# Reshaping a minibinder against thioredoxin

The starting design is a helical minibinder of 66 residues that lays its first helix across a thioredoxin from the fungal group leotiomyceta. Every structure and binding outcome here comes from computation, and none from measurement.

Target sequence: MGVHNIATAADFKSALADNQVVVLDAFAVWCGPCKAIAPKVAQLSNDYPAAHFIKIDVDELPEVSQELGIRAMPTFIIFKGEQKIAEVVGANPAALESAIKSAVEGVEPKA

Starting binder: SEEEREELKEDMKKFMKWAVRVHREIPSWEEVENVVVPNASPEELEIFREVFEEMKKELEEYMKNQ

Backbone model:
Amino acid sequence: MGVHNIATAADFKSALADNQVVVLDAFAVWCGPCKAIAPKVAQLSNDYPAAHFIKIDVDELPEVSQELGIRAMPTFIIFKGEQKIAEVVGANPAALESAIKSAVEGVEPKA
Amino acid sequence: SEEEREELKEDMKKFMKWAVRVHREIPSWEEVENVVVPNASPEELEIFREVFEEMKKELEEYMKNQ
């Protein structure tokens, strides 16, 4: 559980390879709405253990941010089987939780 | 508060600089509003729009020299 900080592109790729469902939080320290939703994201990480939650600071990993097409923050991207299956742009807790719930449906908590 | 508004002005500049560095594009006003000041009052938006326009001009000059 918890939202795992990703500090390198290699760690990002490993997170996708090692986990069936990944929820990525693309944020910046200068983003007010990112700070406001962070407690809810932490709560969701405990509520949905079948998903692996990661976060990427767009200033620290500009190359990953560019690759993912991040243009606004927060942006949440959900990966399943290493494929992007959903995107929630902005601090929308209800939309975020709905997308996570759908992504983990039928997925067993990770071995 | 006045301190909060000054922090938001600086955050706007940081976002805009980040977008130029990463995407080589100046973000639209709508993008800046949504990322940094989604809850600003109409009066605050006028102030923030002026900051946006000033920063946009600076970034346009910066990008000409790339």
């Amino acid at each position: 559980m918890g939202v795992h900080n990703i500090a390198t592109a290699a760690d990002f790729k490993s997170a996708l390879a090692d986990n069936q469902v990944v929820v990525l939080d693309a944020f910046a320290v200068w983003c007010g709405p990112c700070k406001a939703i962070a407690p809810k994201v932490a709560q969701l990480s405990n509520d949905y253990p079948a998903a692996h939650f990661i976060k990427i600071d767009v200033d620290e990993l500009p190359e990953v941010s560019q690759e993912l097409g991040i243009r606004a923050m927060p942006t949440f991207i959900i990966f399943k089987g290493e494929q992007k299956i959903a995107e929630v742009v902005g601090a929308n807790p209800a939309a975020l939780e709905s997308a996570i719930k759908s992504a983990v449906e039928g997925v067993e908590p990770k071995a | 508060s006045e301190e909060e508004r000054e922090e938001l002005k600086e955050d706007m500049k940081k976002f805009m600089k980040w977008a130029v560095r990463v995407h080589r594009e100046i973000p639209s006003w709508e993008e800046v509003e949504n990322v940094v000041v989604p809850n600003a009052s109409p009066e605050e938006l006028e102030i923030f729009r002026e900051v946006f326009e000033e920063m946009k001009k600076e970034l346009e000059e910066y990008m000409k020299n790339q």

On helix 1, binder D11, K14 and F15 gather around target W30, with F15 also reaching target M73. Binder W18 rests against target W30, V58, D59, I70 and M73 and hydrogen bonds to the V58 backbone. Further along, binder R21 forms a salt bridge with target D59, binder V22 meets target P62 and Q66, and binder H23 hydrogen bonds to the backbone of target I70.

Beyond that helix, binder E25 pairs with target R71, binder V35 lies against target A72, and binder P38 touches target P33. Each mutant is built on the best design so far and compared with it.

## Helix 1 and its neighbours

Mutant 1 carries W18Q and R21M. On this prediction, the pair would make binding much weaker. Glutamine removes the broad ring lying between target W30, V58 and M73, and methionine removes the charge facing target D59. No reliable pose emerges, so lost packing is a plausible cause, though the two replacements cannot be separated.

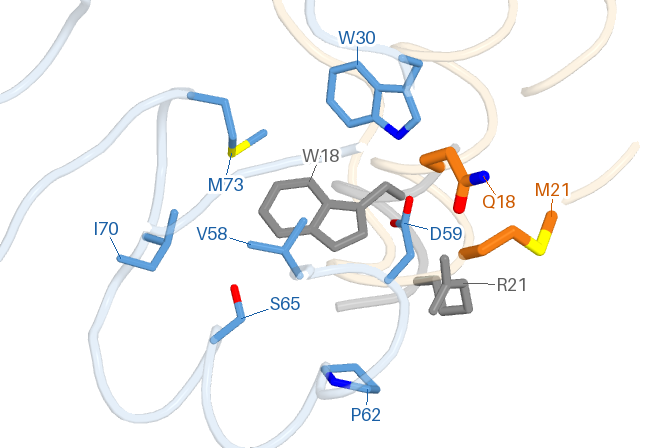
W18Q and R21M near target W30, V58, D59 and M73, with old side chains gray, new ones orange and target residues blue. Each close-up shows one of several predicted models, with close polar atoms joined by dashes; the discussion ignores those that don't recur across predictions.

Mutant 2 introduces R21K and E31I, which leave the predicted affinity about unchanged. Lysine keeps the positive charge but holds no lasting contact with target D59. On helix 2, binder E31 only grazes target R71, and isoleucine likewise grazes R71 and A72, while binder F15 gains contact with that alanine. The salt bridge to D59 appears dispensable. The starting design is kept.

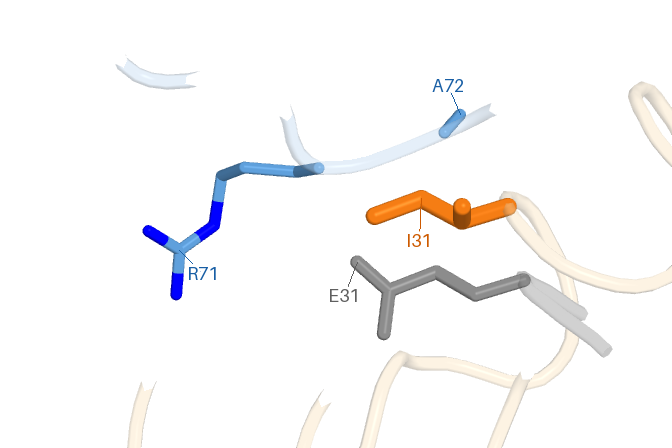
E31I beside target R71 and A72.

After F15Y and W18V in mutant 3, the computed affinity is far lower. Both original rings lie against target W30 and M73. Tyrosine adds a hydroxyl to this largely nonpolar patch, while valine is much shorter than tryptophan and cannot hydrogen bond through its side chain. Either could disturb the fit, and the binder's placement becomes uncertain.

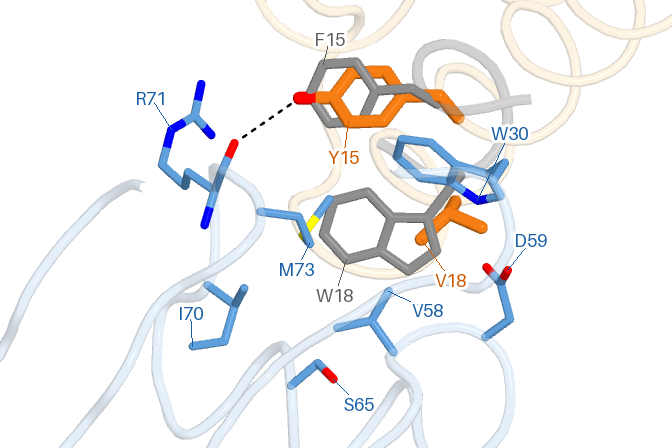
F15Y and W18V with target W30, V58, I70 and M73.

Mutant 4 combines K14F, W18H and R21V, and is predicted to be a much poorer binder than the best design so far. The replacements alter the contact with target W30, shrink the ring beside target V58 and remove the partner of target D59. Histidine can donate a hydrogen bond but may be too small to span this site, an idea that no dependable pose is available to check.

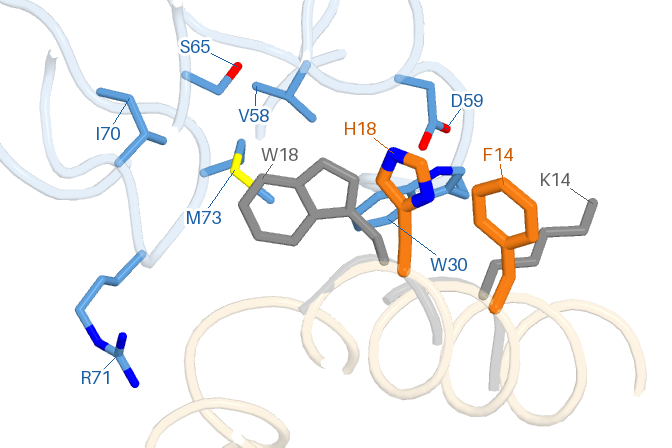
W18H and K14F, overlaid on the earlier design's pose, near target W30, V58 and D59.

From what the model says, W18M, V22N and P38I in mutant 5 likely diminish binding. Methionine is nonpolar but lacks the flat face and hydrogen-bond donor of binder W18. Asparagine puts a polar group where valine meets target P62 and Q66, and isoleucine replaces the loop proline against target P33. The pose is unresolved, leaving each replacement's share unknown.

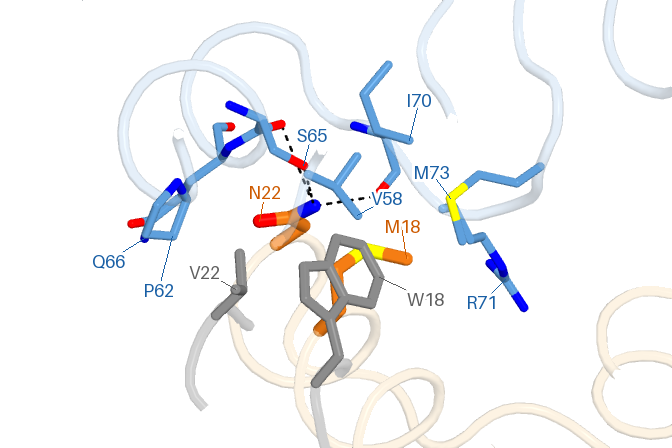
W18M and V22N near target V58, P62, Q66 and M73.

For F15H and W18F in mutant 6, the computed call is that binding is down. Histidine offers target W30 and M73 a smaller, more polar ring, and phenylalanine cannot make the hydrogen bond to target V58. The model gives no trustworthy placement, but the result suggests that simply having rings at these two positions is not enough.

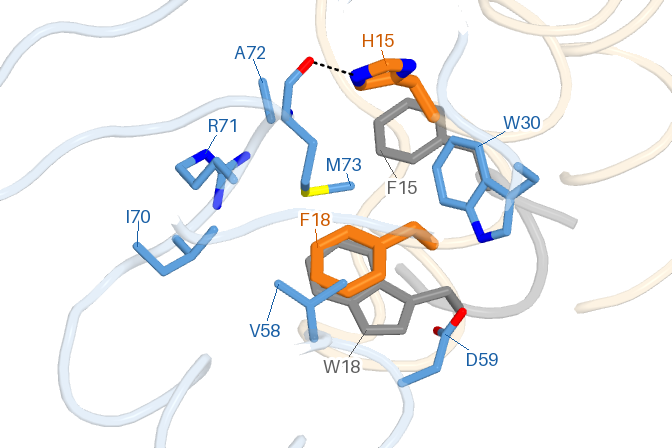
F15H and W18F among target W30, V58, A72 and M73.

## Helix 2 and the turn out of helix 1

Mutant 7 carries V22S and V35F, which on this prediction would make binding little different. Serine gives up valine's packing against target P62 and only brushes target Q66. On helix 2, phenylalanine reaches target C31 and P33 in place of A72.

Elsewhere, binder D11 gains a hydrogen bond to the backbone of target G32, binder F15 trades target M73 for A72, and binder W18 loses its bond to target V58. Gains and losses may cancel, and neither replacement is kept.

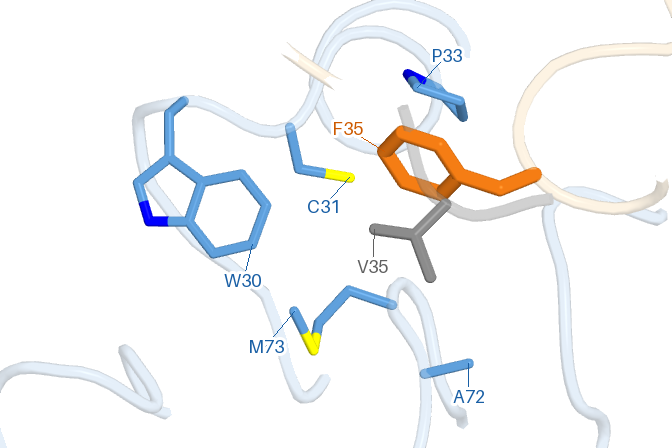
V35F near target C31, P33 and A72.

Introducing E25M and E31K in mutant 8 leaves the modelled affinity roughly where it is. The binder loop loses its salt bridge to target R71, and neither new side chain settles on the target. The pose shifts so that binder V22 and H23 form hydrogen bonds with R71, while some contacts with target V58, Q66 and M73 drop away. This rearrangement may compensate for the missing charge pair. The starting design stays in place.

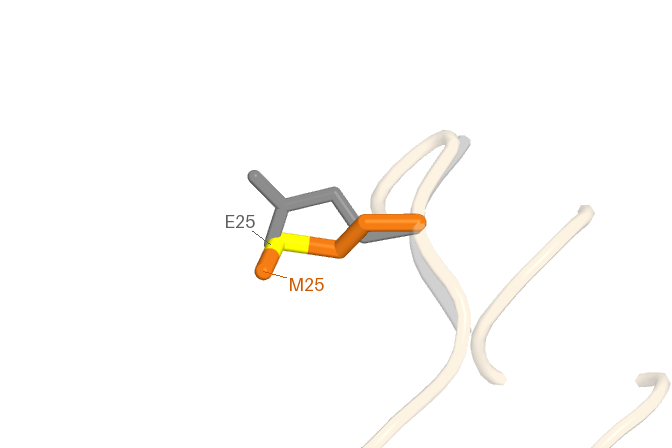
E25M, with the old binder overlaid on the new pose and no target residue near enough to draw.

## The side facing target W30 and D59

After K14R and W18F in mutant 9, the expected affinity is lower. Arginine preserves the charge and long chain that lysine presents to target W30. Phenylalanine reduces the ring and removes the donor to target V58, making it the likelier cause, although it is not tested alone and the pose is unreliable.

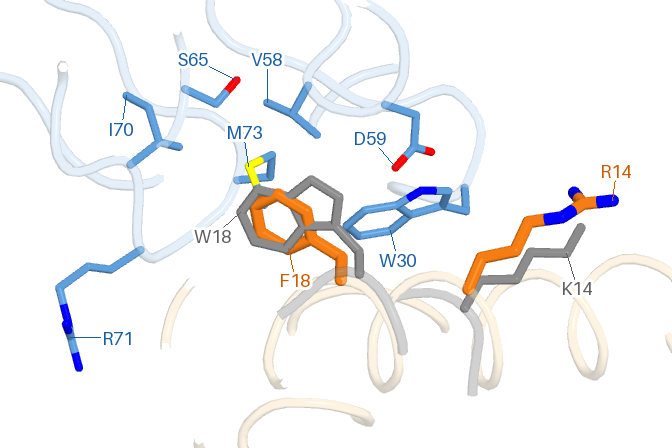
K14R and W18F beside target W30, V58 and D59.

Against the best design so far, R21F and V35L in mutant 10 are predicted to give a poorer binder. The salt bridge to target D59 is no longer possible, and a longer side chain replaces the valine against target A72. Yet earlier mutants tolerate both losing that bridge and enlarging binder position 35. With no firm pose, the contacts do not explain this result.

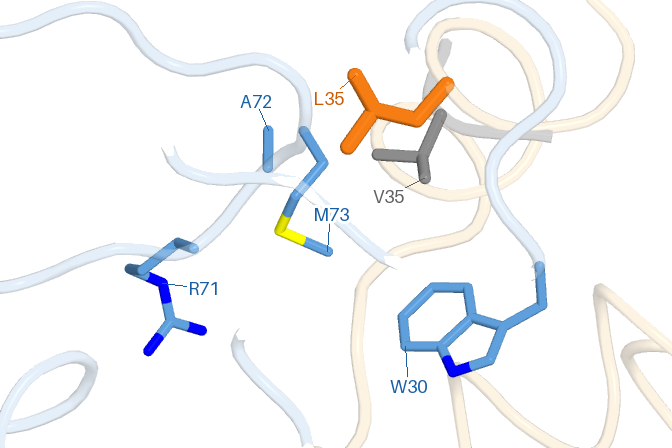
V35L, superimposed on the earlier design's pose, near target R71, A72 and M73.

According to the model, K14F, R21I and H23E in mutant 11 likely diminish binding greatly. The original residues engage target W30, D59 and I70, respectively. Charged glutamate cannot donate a hydrogen bond to a backbone carbonyl as histidine can, and the three replacements make helix 1 more negative near the acidic D59. Both explanations are tentative, since the binder finds no convincing position.

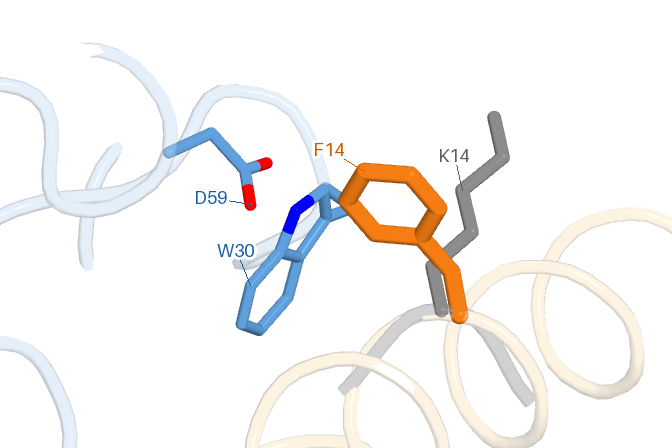
K14F, placed on the earlier design's pose, beside target W30 and D59.

For D11F and W18L in mutant 12, predicted binding is sharply down. A bulky ring replaces the aspartate at target W30, while leucine takes away the ring and donor facing target V58. The pose is again uncertain, but the loss fits a need for both features at binder position 18. The starting design is still the best design so far.

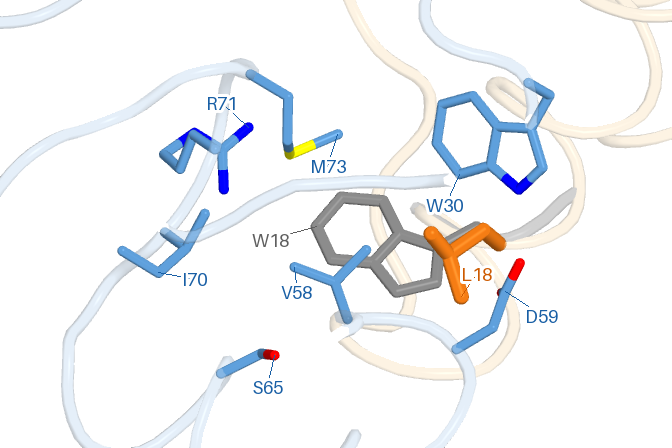
W18L, overlaid on the earlier design's pose, among target W30, V58, I70 and M73.

## The flanks of helix 1

Mutant 13 carries A19F, R21Y and F48Y. On this prediction, they would make binding stronger. Binder A19 has no lasting contact, whereas phenylalanine reaches target R71, whose long chain and flat charged end suit an aromatic neighbour. Binder Y21 exchanges the salt bridge to target D59 for packing against target P62.

Binder position 48, on helix 3, makes no consistent target contact before or after. The added ring contacts plausibly account for the gain, though none of the replacements is isolated. All three are carried forward.

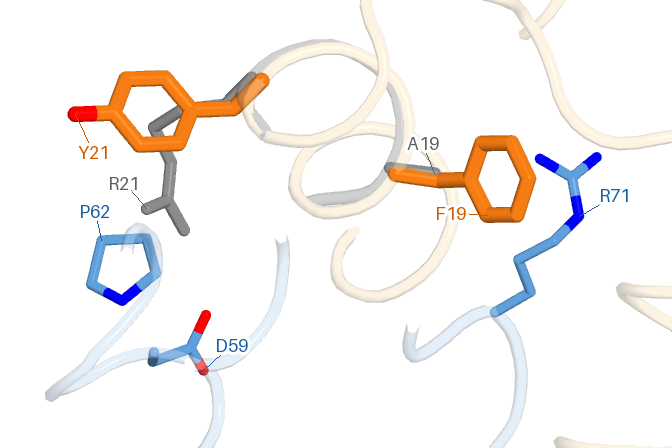
A19F and R21Y with target D59, P62 and R71.

Introducing D11M and K14R in mutant 14 increases the predicted affinity. Where aspartate touches only target W30, methionine extends over target W30, C31 and P33, a largely nonpolar patch that should suit a flexible, uncharged chain. Arginine maintains lysine's contact with W30. The wider coverage may explain the gain, but either replacement could contribute, and both join the best design so far.

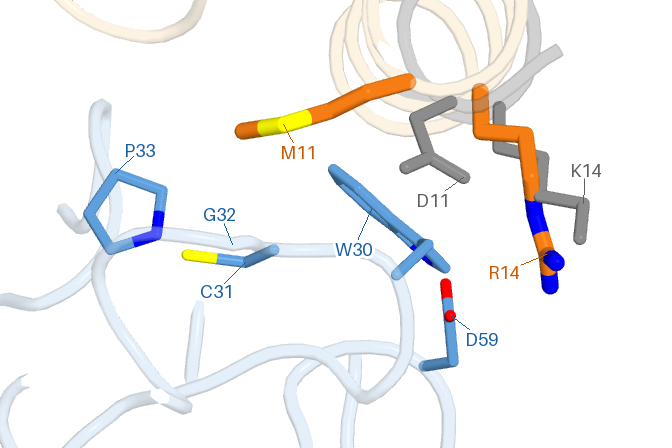
D11M and K14R near target W30, C31, P33 and D59.

## From target W30 across to R71

After M11I and E31R in mutant 15, the computed affinity is much lower. The shorter, branched isoleucine retains target W30 but loses C31 and P33. In the best design so far, binder E31 forms a salt bridge with target R71. Arginine lies against R71 and bonds to its backbone, but brings two positive charges together.

Reduced packing and repulsion may both matter. The lysine tolerated here in mutant 8 makes no lasting target contact, so it may escape that repulsion. Both replacements are dropped.

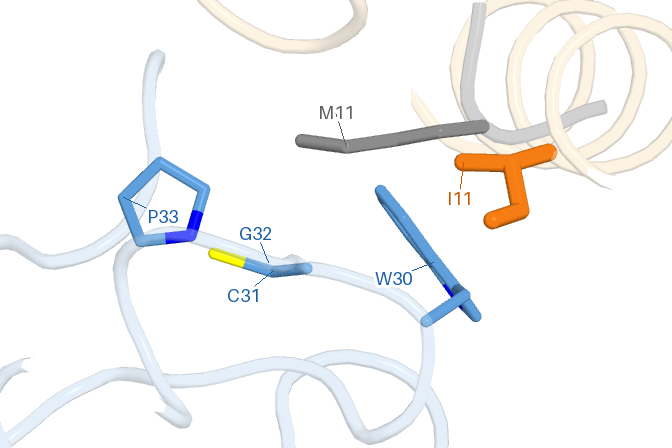
M11I beside target W30, C31, G32 and P33.

Mutant 16 combines W18Y and E31W, and is predicted to be a better binder than the best design so far. Tyrosine keeps the contacts with target W30, V58 and M73, adds target S65, and moves the backbone hydrogen bond from target V58 to I70. Like tryptophan, it offers a sizeable ring with a far-reaching donor, which the earlier replacements here lack.

Binder W31 gives up the salt bridge but lies against target R71 and bonds to its backbone without adding positive charge. Binder H23 gains packing with target G69 and R71, while binder M11 loses target C31 and binder V35 loses target A72. The gain belongs to the pair, and both replacements are carried forward.

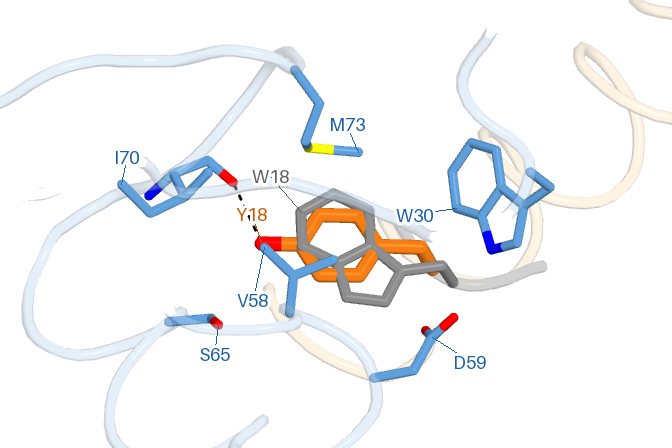
W18Y among target W30, V58, S65, I70 and M73.

From what the model says, F19E and E25Q in mutant 17 likely have little effect on binding. Binder E19 still lies along target R71 and adds a salt bridge, while binder Q25 loses the loop's bridge and only skims that arginine. The charge pair effectively moves, which may explain the even result. Binder M11 regains target C31, binder H23 meets target Q66, and binder V22 loses target S65. Neither replacement is kept.

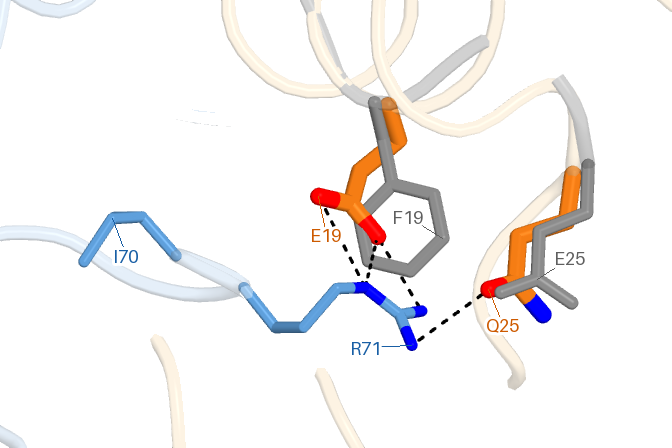
F19E and E25Q beside target I70 and R71.

For M11D and Y18F in mutant 18, the prediction is that binding is steeply down. Aspartate hardly reaches target W30, where methionine packs. Phenylalanine touches target V58, I70 and M73, but loses W30, S65 and the hydrogen bond to the I70 backbone. Both positions thus loosen their hold on W30, so the missing hydroxyl cannot take all the blame. The pair is discarded.

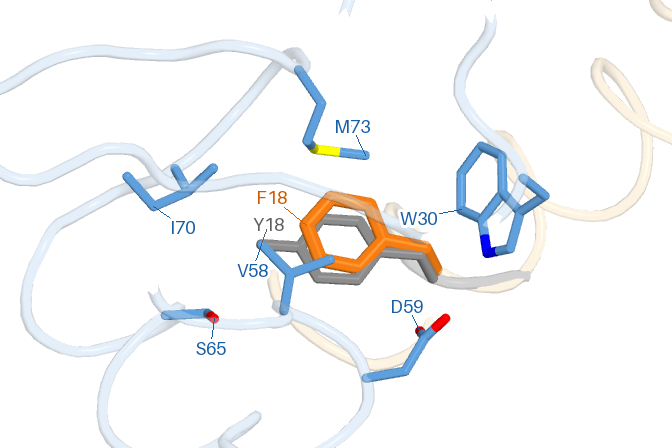
Y18F with target W30, V58, S65, I70 and M73.

## The whole interface

The best design overall is mutant 16, which differs from the start by D11M, K14R, W18Y, A19F, R21Y, E31W and F48Y. Its predicted binding is far better than that of the starting design, and its interface is modelled with confidence.

Final binder: SEEEREELKEMMKRFMKYFVYVHREIPSWEWVENVVVPNASPEELEIYREVFEEMKKELEEYMKNQ

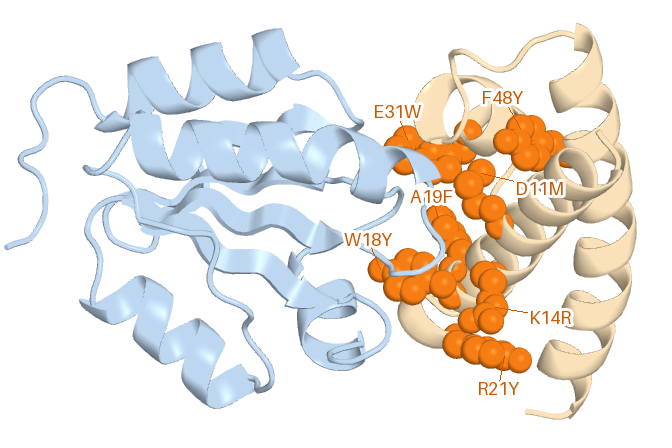
The final complex, with the target pale blue, the binder pale orange and the side chains that differ from the start shown as orange spheres.

The predictions favor a helix that covers target W30 and M73 and hydrogen bonds to the nearby backbone. At its centre, binder position 18 appears to need a large ring with a donor, either tyrosine or tryptophan. Every mutant with another residue there fares worse, although each also carries other replacements. Around target W30, the favored binder residues are a flexible nonpolar M11, a long positive R14 and an aromatic F15.

Further along, binder V22 supplies a small nonpolar contact with target P62, S65 and Q66, and binder H23 bonds to the backbone of target I70. Target R71 is best accommodated by rings at binder positions 19 and 31, with an acidic partner such as binder E25 nearby. Individual salt bridges appear replaceable, and binder Y21 and Y48 are not among the steady contacts of the final interface.

The predictions argue against shrinking binder position 18 or removing its donor, thinning the packing around target W30, and pressing a positive charge against target R71.